# Side-chain swaps in an antibody against a DUF5659 protein

A phenylalanine, just after a glycine in a short loop, marked this site on a DUF5659 domain-containing protein from the Parcubacteria group. The binder was an antibody Fv. Every structure was predicted, and every verdict on binding was computed from those structures rather than measured.

Target: MTMNQNNKDFRTADLSLTAALCVSGFVVEEMERVSPTRSVFIFQNSAGLQEGVNAYWRGDLRVEPQAFFNQLKTLKARIYER

Starting design: VH: EVQLVQSGAEVKKPGSSVKVSCKASGGSFRSSIINWVRQAPGQGLEWMGGINLNVGLANYAQKFQGRVTITADESTSTAYMELSSLRSEDTAVYFCARTDLRNHTGFDIWGQGTMVTVSS VL: QSVLTQPPSASGTPGLRVTISCSGSSSIIGSRYVNWYQHLPGTAPKLLIHSNNERPSGVPDRFSGSKSGTSASLAISGLQSEDEADYYCAALEAISWSSVFGGGTKLTVL

Predicted structure:
């Protein structure tokens, strides 16, 4: 059995996680619309991304609050953009 | 081709401030962190801080917290580092360097360096 | 004292292999990605190795990096006179995009 550890992307529909990752120094490469109200955000799987994701779910990720709020607004605008 | 071009050498008196510019060309400015690294004579490289241009947020090494301010102007694709309350120990070459936010491959593009001399 | 420790100097013979070490704690080396930079005084540093062992485009394959536990290593095979330079390890914390550099190693090619 061969595992491909070279997975090129990380995918999430969680808006809060996505905003937190953007403030933490990652960038959304691509967005895929799943429905009019749901999109999947795609990050390149780079150094530190998985640690950021793990820290978020542990409750250990710290982000500047105004930057986080601004990212939420930006990402939400992208969801509803044509 | 991405390039970083820095402002010219400066001579400053103790107690004053210096502001060094770092202009980016040939690539996406917003998908970057612009870092500032200095090297005093006979010393090693020392990270001072960096600005995440995607969100407009700067972080600083604790040693420089309170004396350094890193900013950027997206319209001119230029980042700035201002160091205040200068002392002779701040005499160094100051480099800007890019981290690509998409892949985090370290400091892959460097400016040419700016010599800052602090003397009375 | 730097949290990353490098020998202040190293030497090697043309055509042979030299290694440069970078030591830290498990919280510094073990939890972060290690990068390596070549620095010729009077010029800008150059990225040699990122993400512990990856070479950027344009870096010769005679440069290699590795990481285990609390240490990282840069190896240069087929040593050439132009490899005489200062070499820095750096640990990157991607989440905060902070970096810490080792003290540097001056490599002499004899």
């Amino acid at each position: 059995m061969t595992m491909n550890q070279n997975n090129k992307d990380f995918r999430t529909a969680d808006l809060s996680l996505t905003a937190a990752l953007c403030v933490s120094g990652f960038v959304v490469e691509e967005m895929e619309r799943v429905s009019p109200t749901r999109s999947v955000f795609i990050f390149q799987n780079s150094a530190g991304l998985q640690e950021g994701v793990n820290a978020y779910w542990r409750g250990d990720l710290r982000v500047e609050p105004q930057a986080f709020f601004n990212q939420l607004k930006t990402l939400k605008a992208r969801i509803y953009e044509r | 081709e991405v390039q970083l071009v820095q402002s010219g050498a400066e001579v400053k008196k103790p107690g004053s401030s210096v502001k060094v510019s770092c202009k980016a060309s040939g690539g996406s400015f917003r998908s970057s962190i612009i870092n500032w690294v200095r090297q005093a004579p006979g010393q090693g490289l020392e990270w001072m801080g960096g600005i995440n241009l995607n969100v407009g947020l700067a972080n600083y090494a604790q040693k420089f917290q309170g004396r350094v301010t890193i900013t950027a102007d997206e319209s001119t694709s230029t980042a700035y580092m201002e160091l205040s309350s200068l002392r002779s120990e701040d005499t160094a070459v100051y480099f800007c360097a890019r981290t690509d936010l998409r892949n985090h491959t370290g400091f892959d593009i460097w400016g040419q360096g700016t010599m800052v001399t602090v003397s009375s | 004292q730097s949290v990353l420790t490098q020998p202040p100097s190293a030497s090697g013979t043309p055509g042979l292999r030299v290694t440069i070490s970078c030591s830290g704690s498990s919280s510094i080396i073990g939890s972060r990605y290690v990068n390596w930079y070549q620095h010729l005084p009077g010029t800008a540093p150059k990225l040699l190795i990122h993400s512990n062992n990856e070479r950027p485009s344009g870096v010769p394959d005679r440069f290699s990096g590795s990481k285990s536990g609390t240490s990282a290593s840069l190896a240069i095979s087929g040593l050439q006179s132009e490899d005489e330079a200062d070499y820095y390890c750096a640990a990157l914390e991607a989440i905060s995009w902070s970096s810490v550099f080792g003290g540097g190693t001056k490599l002499t090619v004899l």

Numbering runs sequentially along each chain. Antibody residues are marked heavy or light; all others are the target's.

## Heavy Leu101 to Phe, heavy Arg102 to Thr, light Ser51 to Asp

This mutant lost heavily to the starting design on predicted affinity. In CDR-H3, heavy Leu101 had rested on Gly25 and Val27, and heavy Arg102 on Val27 and Glu29; light Ser51 had grazed Ala47. The mutant could not be placed reliably, and no single swap could be blamed.

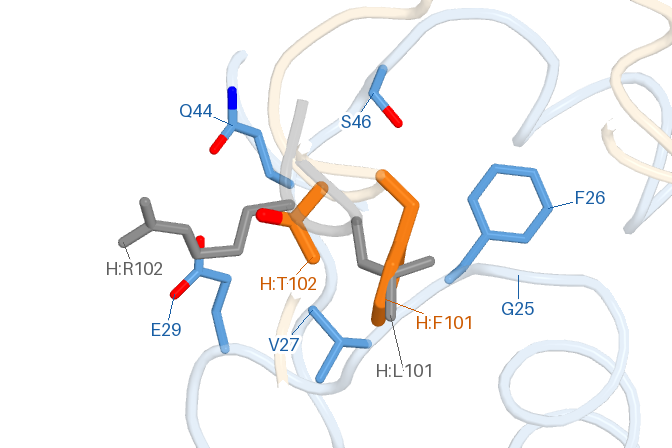
Heavy Leu101 to Phe and Arg102 to Thr are overlaid on the earlier pose near Gly25, Val27 and Glu29, with old side chains gray, new ones orange and target residues blue. Each close-up shows one of several predicted models, with close polar atoms joined by dashes; some don't hold up in repeat predictions, and the text doesn't count them.

## Light Tyr33 to Met

Computationally, this mutant bound less well than the running best. The CDR-L1 tyrosine had lain against Ala47, and methionine gave no dependable pose. A flexible chain may have been a poor substitute for the flat ring.

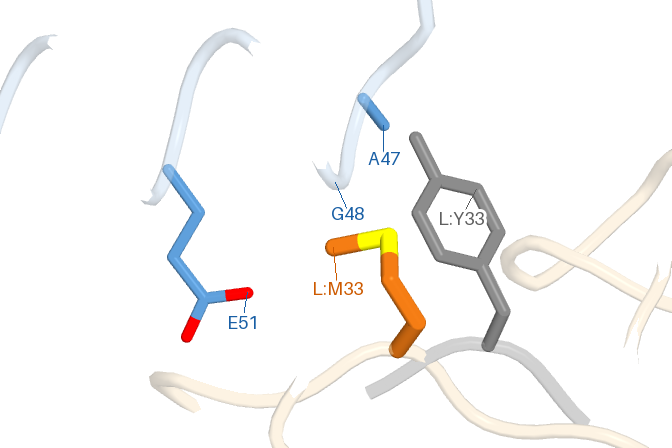
Light Tyr33 to Met is shown with Ala47, Gly48 and Glu51.

## Heavy Arg102 to Tyr, light Trp97 to Gln

Per the model, these swaps probably lowered affinity sharply. They removed the arginine beside Glu29 and the CDR-L3 indole covering Ser24 and Gly25. The pose became uncertain, and either loss could have been responsible.

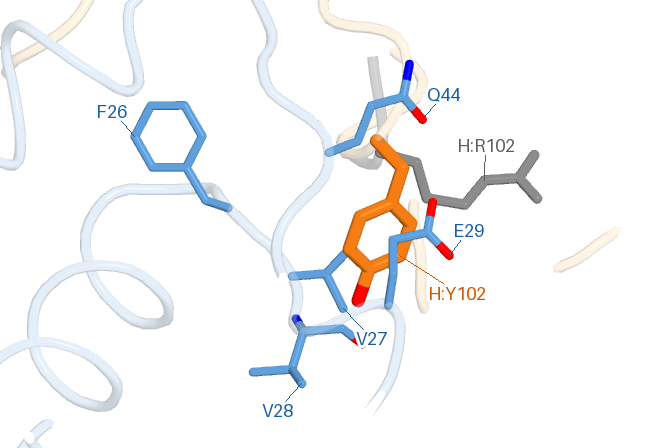
Heavy Arg102 to Tyr is overlaid on the earlier pose near Val27 and Glu29.

## Heavy Leu57 to Asn

Against the running best, this mutant won on predicted affinity and was carried forward. In CDR-H2, leucine had leaned on charged Glu64, whereas asparagine hydrogen-bonded to the Val23 backbone. Light Trp97 also gained a bond to the Ser24 backbone. A small amide apparently suited these polar surroundings better than a hydrocarbon.

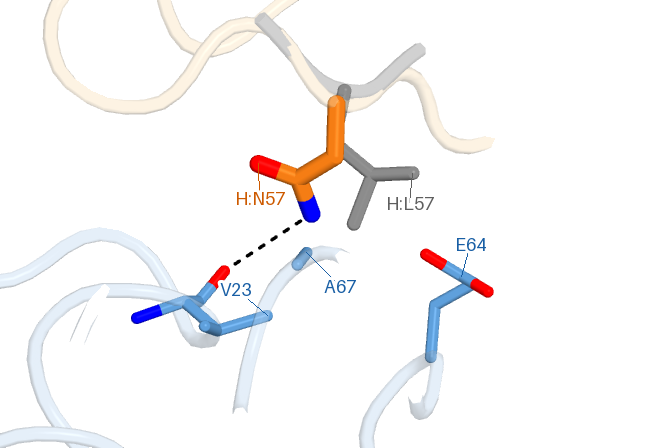
Heavy Leu57 to Asn is shown with Val23, Glu64 and Ala67.

## Heavy Ser31 to His, light Ala94 to Val, light Ser96 to Gly

In the calculations, this mutant compared favorably and became the running best. Light Val94 extended alanine's contact with Gly48 to Phe26 and Ala47. Where neither serine had held a steady contact, light Gly96 made a backbone-to-backbone hydrogen bond with Ser24, and heavy His31 brushed Val27.

Elsewhere, heavy Asn54 met Val27, and hydrogen bonds joined light Tyr33 to Glu51 and the heavy Arg102 backbone to Ser46. Light Ile95 left Leu61, and light Trp97 lost its Ser24 bond. A closer CDR-L3 fit was a plausible explanation, though no swap was isolated.

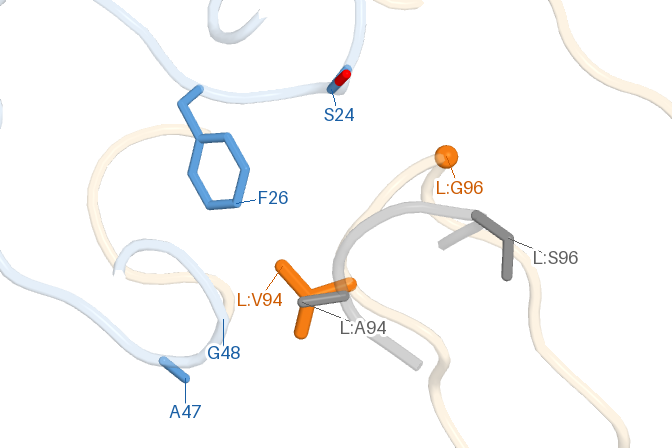
Light Ala94 to Val and Ser96 to Gly are shown with Ser24, Phe26, Ala47 and Gly48.

## Heavy Val55 to Ile

The model suggested that this swap reduced affinity. Valine had fitted against Cys22 and Val23; isoleucine kept Val23 but traded Cys22 for Gln71. The heavy Asn54 contact with Val27 and the light Tyr33 bond to Glu51 also vanished, so the extra carbon may have shifted the fit.

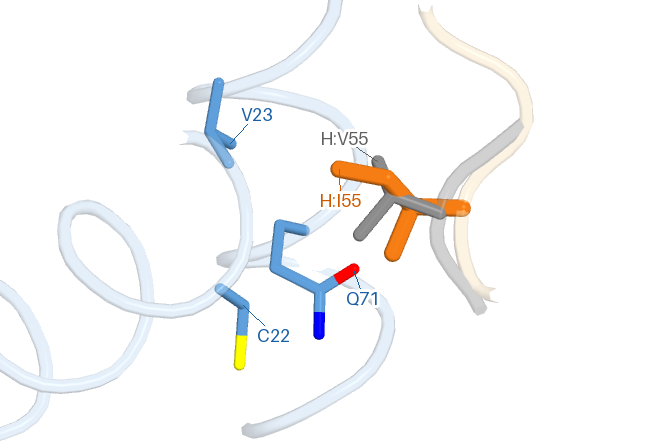
Heavy Val55 to Ile is shown with Cys22, Val23 and Gln71.

## Heavy Arg102 to Lys, light Ile95 to Ala

This pair lost to the running best on predicted affinity. Lysine only skimmed Glu29 and Gln44, giving up Val27 and the Ser46 bond. Light Ile95 had spanned Phe26, Glu51 and Gly52, but alanine reached only Phe26. Heavy Asn54 and light Tyr33 lost the same contacts as before. Thinner packing at either position could have contributed.

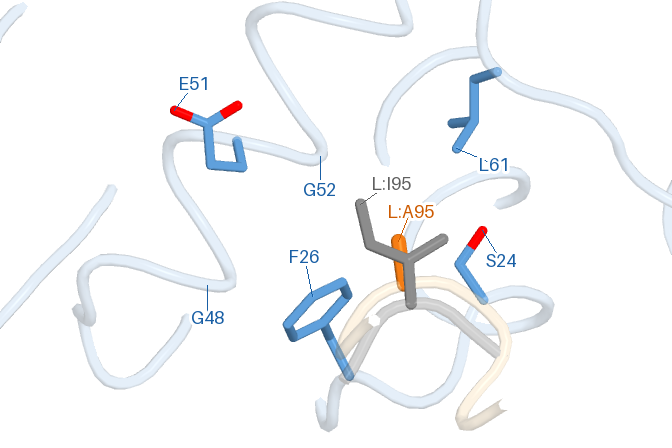
Light Ile95 to Ala is shown with Phe26, Glu51 and Gly52.

## Heavy Asn54 to Ile, light Ile95 to Tyr

Computationally, this mutant bound far less well than the running best. Heavy Asn54 had touched Val27, and light Ile95 had nestled beside Phe26. No trustworthy pose emerged; the larger ring may have crowded that spot, but the heavy swap could also have mattered.

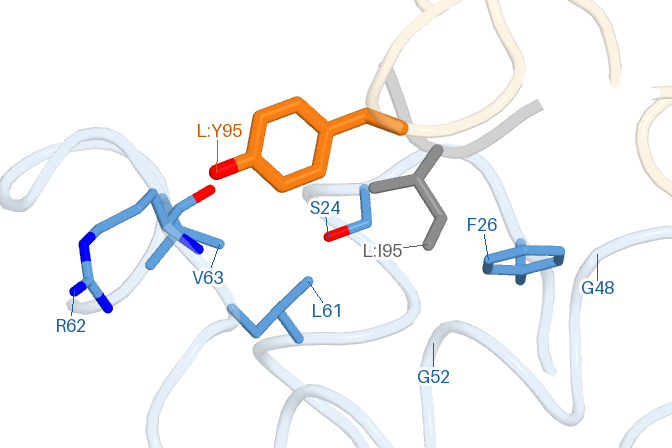
Light Ile95 to Tyr is overlaid on the earlier pose near Phe26, Gly52 and Leu61.

## Heavy Arg102 to Lys, light Ile95 to Gly

Per the model, these swaps probably cut affinity steeply, although lysine formed a salt bridge with Glu29. Glycine merely grazed Ser24, Phe26 and Leu61, and light Val94 lost Phe26. Only light position 95 distinguished this mutant from the milder lysine–alanine pair, suggesting that even a methyl group helped there, through packing or loop stiffness.

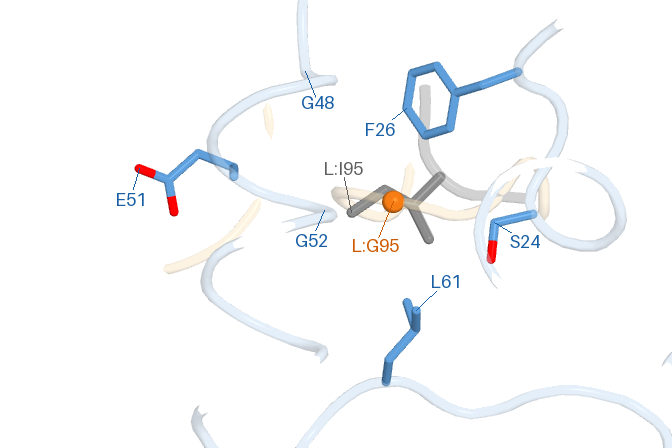
Light Ile95 to Gly is shown with Ser24, Phe26 and Leu61.

## Heavy Asn52 to Gln, light Tyr33 to Asn, light Val94 to Ile

This mutant fell far behind the running best on predicted affinity. Glutamine preserved the hydrogen bond from heavy position 52 to the Cys22 backbone, but heavy Val55 lost Cys22 and Val23, perhaps displaced by its longer neighbor. Light Asn33 abandoned Ala47 and Glu51, and light Ile94 retained only Gly48. Keeping that bond apparently could not offset the lost packing.

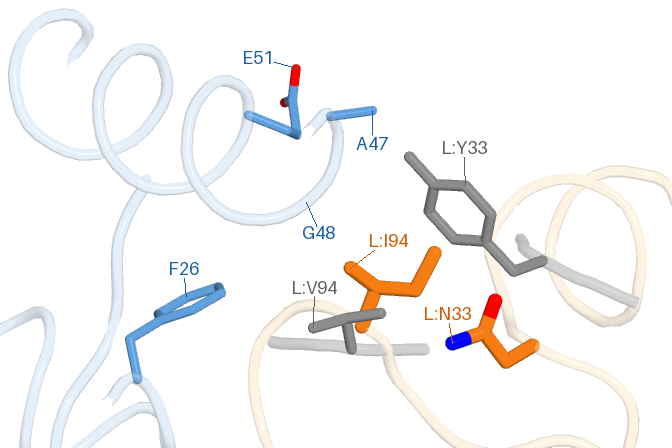
Light Val94 to Ile and Tyr33 to Asn are shown with Phe26, Ala47, Gly48 and Glu51.

## Heavy Asn52 to Lys, heavy Leu101 to Val, light Tyr33 to Asn

Modelled binding was much poorer than for the running best. The original residues had engaged the Cys22 backbone, Gly25 and Val27, and Ala47 and Glu51, respectively. With all three changed, the pose was too uncertain to reveal a cause.

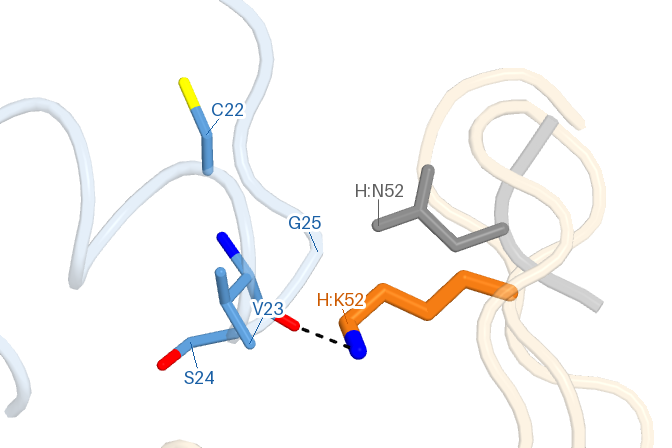
Heavy Asn52 to Lys is shown with Cys22, Val23, Ser24 and Gly25.

## Heavy His31 to Asn, heavy Leu101 to Ala

The model indicated that these swaps boosted affinity, making this the running best. Asparagine brushed Val27 as histidine had, while alanine replaced leucine's packing with light touches on Gly25, Phe26 and Val27. Light Tyr33 lost its Ala47 packing and Glu51 bond, heavy Arg102 lost its Ser46 bond, and light Glu93 approached the like-charged Glu51. These contacts did not explain the gain.

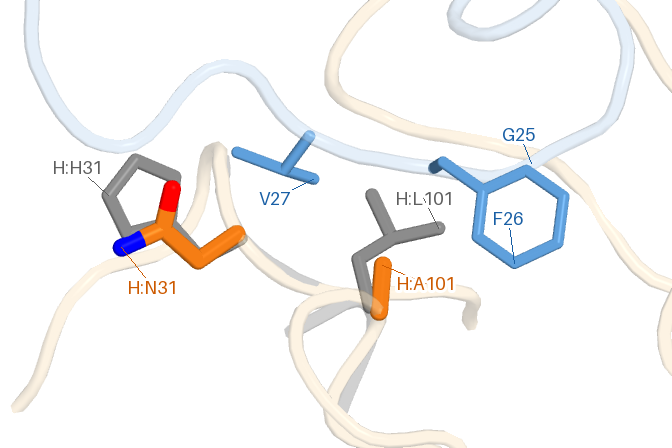
Heavy Leu101 to Ala and His31 to Asn are shown with Gly25, Phe26 and Val27.

## Heavy Arg102 to Ser

Against the running best, this mutant lost on predicted affinity. Serine hydrogen-bonded to Glu29 and touched Gln44, and light Glu93 no longer sat close to Glu51. Arginine's long chain across Val27 and Glu29 was evidently worth more than those changes.

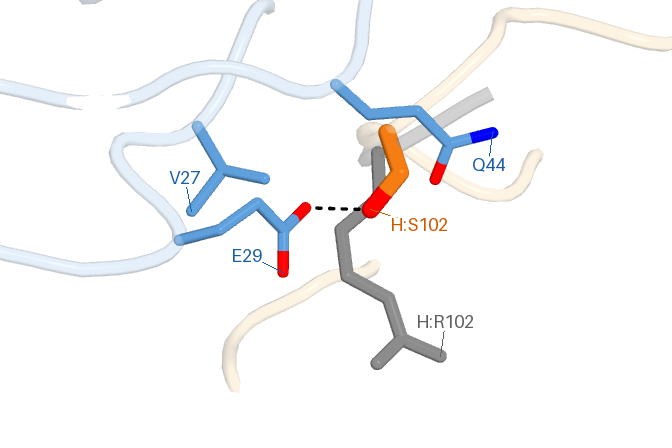
Heavy Arg102 to Ser is shown with Val27, Glu29 and Gln44.

## Heavy Ile33 to Ser, heavy Asn103 to Gly, light Gly96 to Trp

Computationally, this mutant bound far more weakly than the running best. The two heavy residues had only skimmed Gly25 and Gln44, respectively, while light Gly96 had bonded to the Ser24 backbone. An indole may have obstructed that close approach, but the unresolved pose left all three swaps suspect.

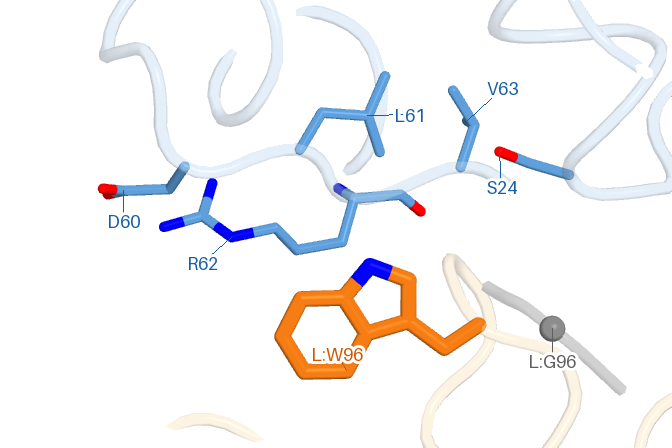
Light Gly96 to Trp is shown with Ser24, Leu61 and Val63.

## Heavy Asn103 to Ile, light Tyr33 to Gly

Per the model, this pair probably lowered affinity greatly. Isoleucine added faint contacts with Ser46 and Ala47, while glycine lost tyrosine's slight hold on Ala47 and Gly48. The light Gly96 bond to Ser24 also disappeared, hinting at a disturbance beyond the swapped positions.

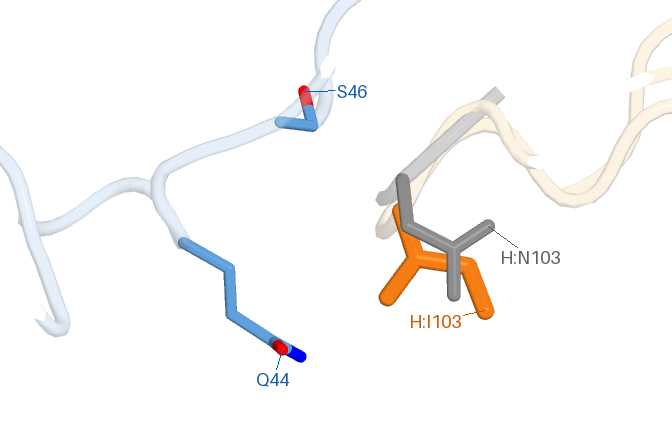
Heavy Asn103 to Ile is shown with Gln44 and Ser46.

## Heavy Asn103 to Gly

This mutant trailed the running best by a wide margin in predicted affinity. Both residues only grazed Gln44, and light Tyr33 even regained Ala47, so contacts did not account for the loss. Asparagine may have helped hold CDR-H3 in shape, which flexible glycine could not do.

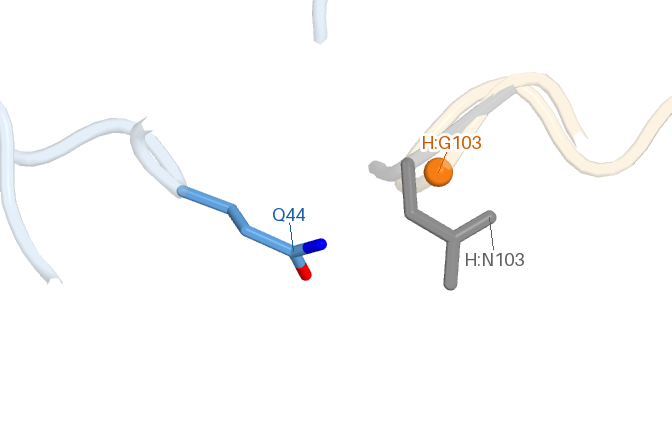
Heavy Asn103 to Gly is shown with Gln44.

## Heavy Arg102 to Gln

In the calculations, this mutant compared unfavorably with the running best. Shorter, neutral glutamine made only glancing contact with Val27, Glu29 and Gln44, and light Val94 and Ile95 both lost Phe26. As with serine, arginine's reach and charge seemed hard to replace.

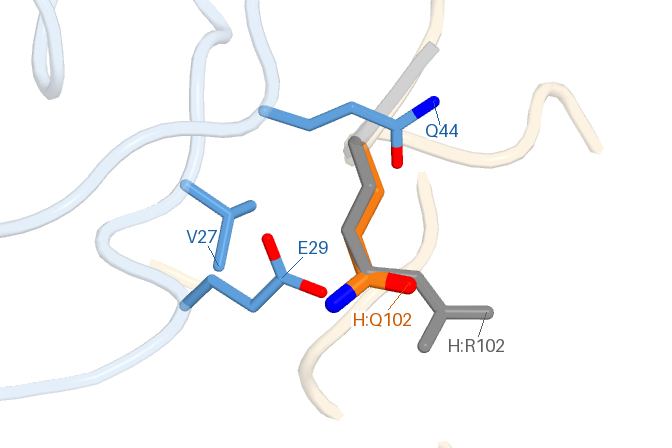
Heavy Arg102 to Gln is shown with Val27, Glu29 and Gln44.

## What this target wanted from a binder

The best design carried heavy Asn31, Asn57 and Ala101 with light Val94 and Gly96. Its interface was confidently modelled, and its predicted binding far exceeded that of the start.

Final design: VH: EVQLVQSGAEVKKPGSSVKVSCKASGGSFRNSIINWVRQAPGQGLEWMGGINLNVGNANYAQKFQGRVTITADESTSTAYMELSSLRSEDTAVYFCARTDARNHTGFDIWGQGTMVTVSS VL: QSVLTQPPSASGTPGLRVTISCSGSSSIIGSRYVNWYQHLPGTAPKLLIHSNNERPSGVPDRFSGSKSGTSASLAISGLQSEDEADYYCAALEVIGWSSVFGGGTKLTVL

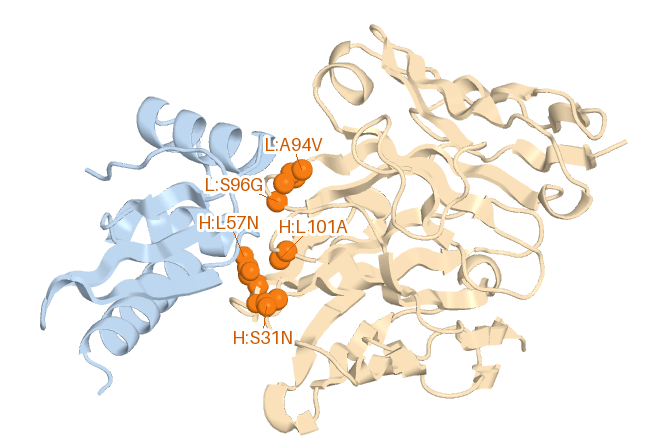
The final complex is shown with the target pale blue, the binder pale orange and side chains differing from the start as orange spheres.

The predictions favored hydrogen bonds to the target backbone from Cys22 to Gly25, supplied by heavy Asn52, heavy Asn57, light Gly96 and heavy His104. Around these lay closely sized packing groups: heavy Val55 on Cys22 and Val23, light Val94 and Ile95 on Phe26, and light Trp97 over Ser24 and Gly25. Long, positive heavy Arg102 was preferred across Val27 and Glu29. Heavy Asn103 and light Tyr33 seemed worth keeping despite their faint final contacts, while alanine sufficed at heavy 101.

The predictions argued against enlarging heavy Val55, shortening heavy Arg102, or placing glycine at heavy 103 or light 95. Aromatic rings at light 95 or 96 also fared badly, though only alongside other swaps.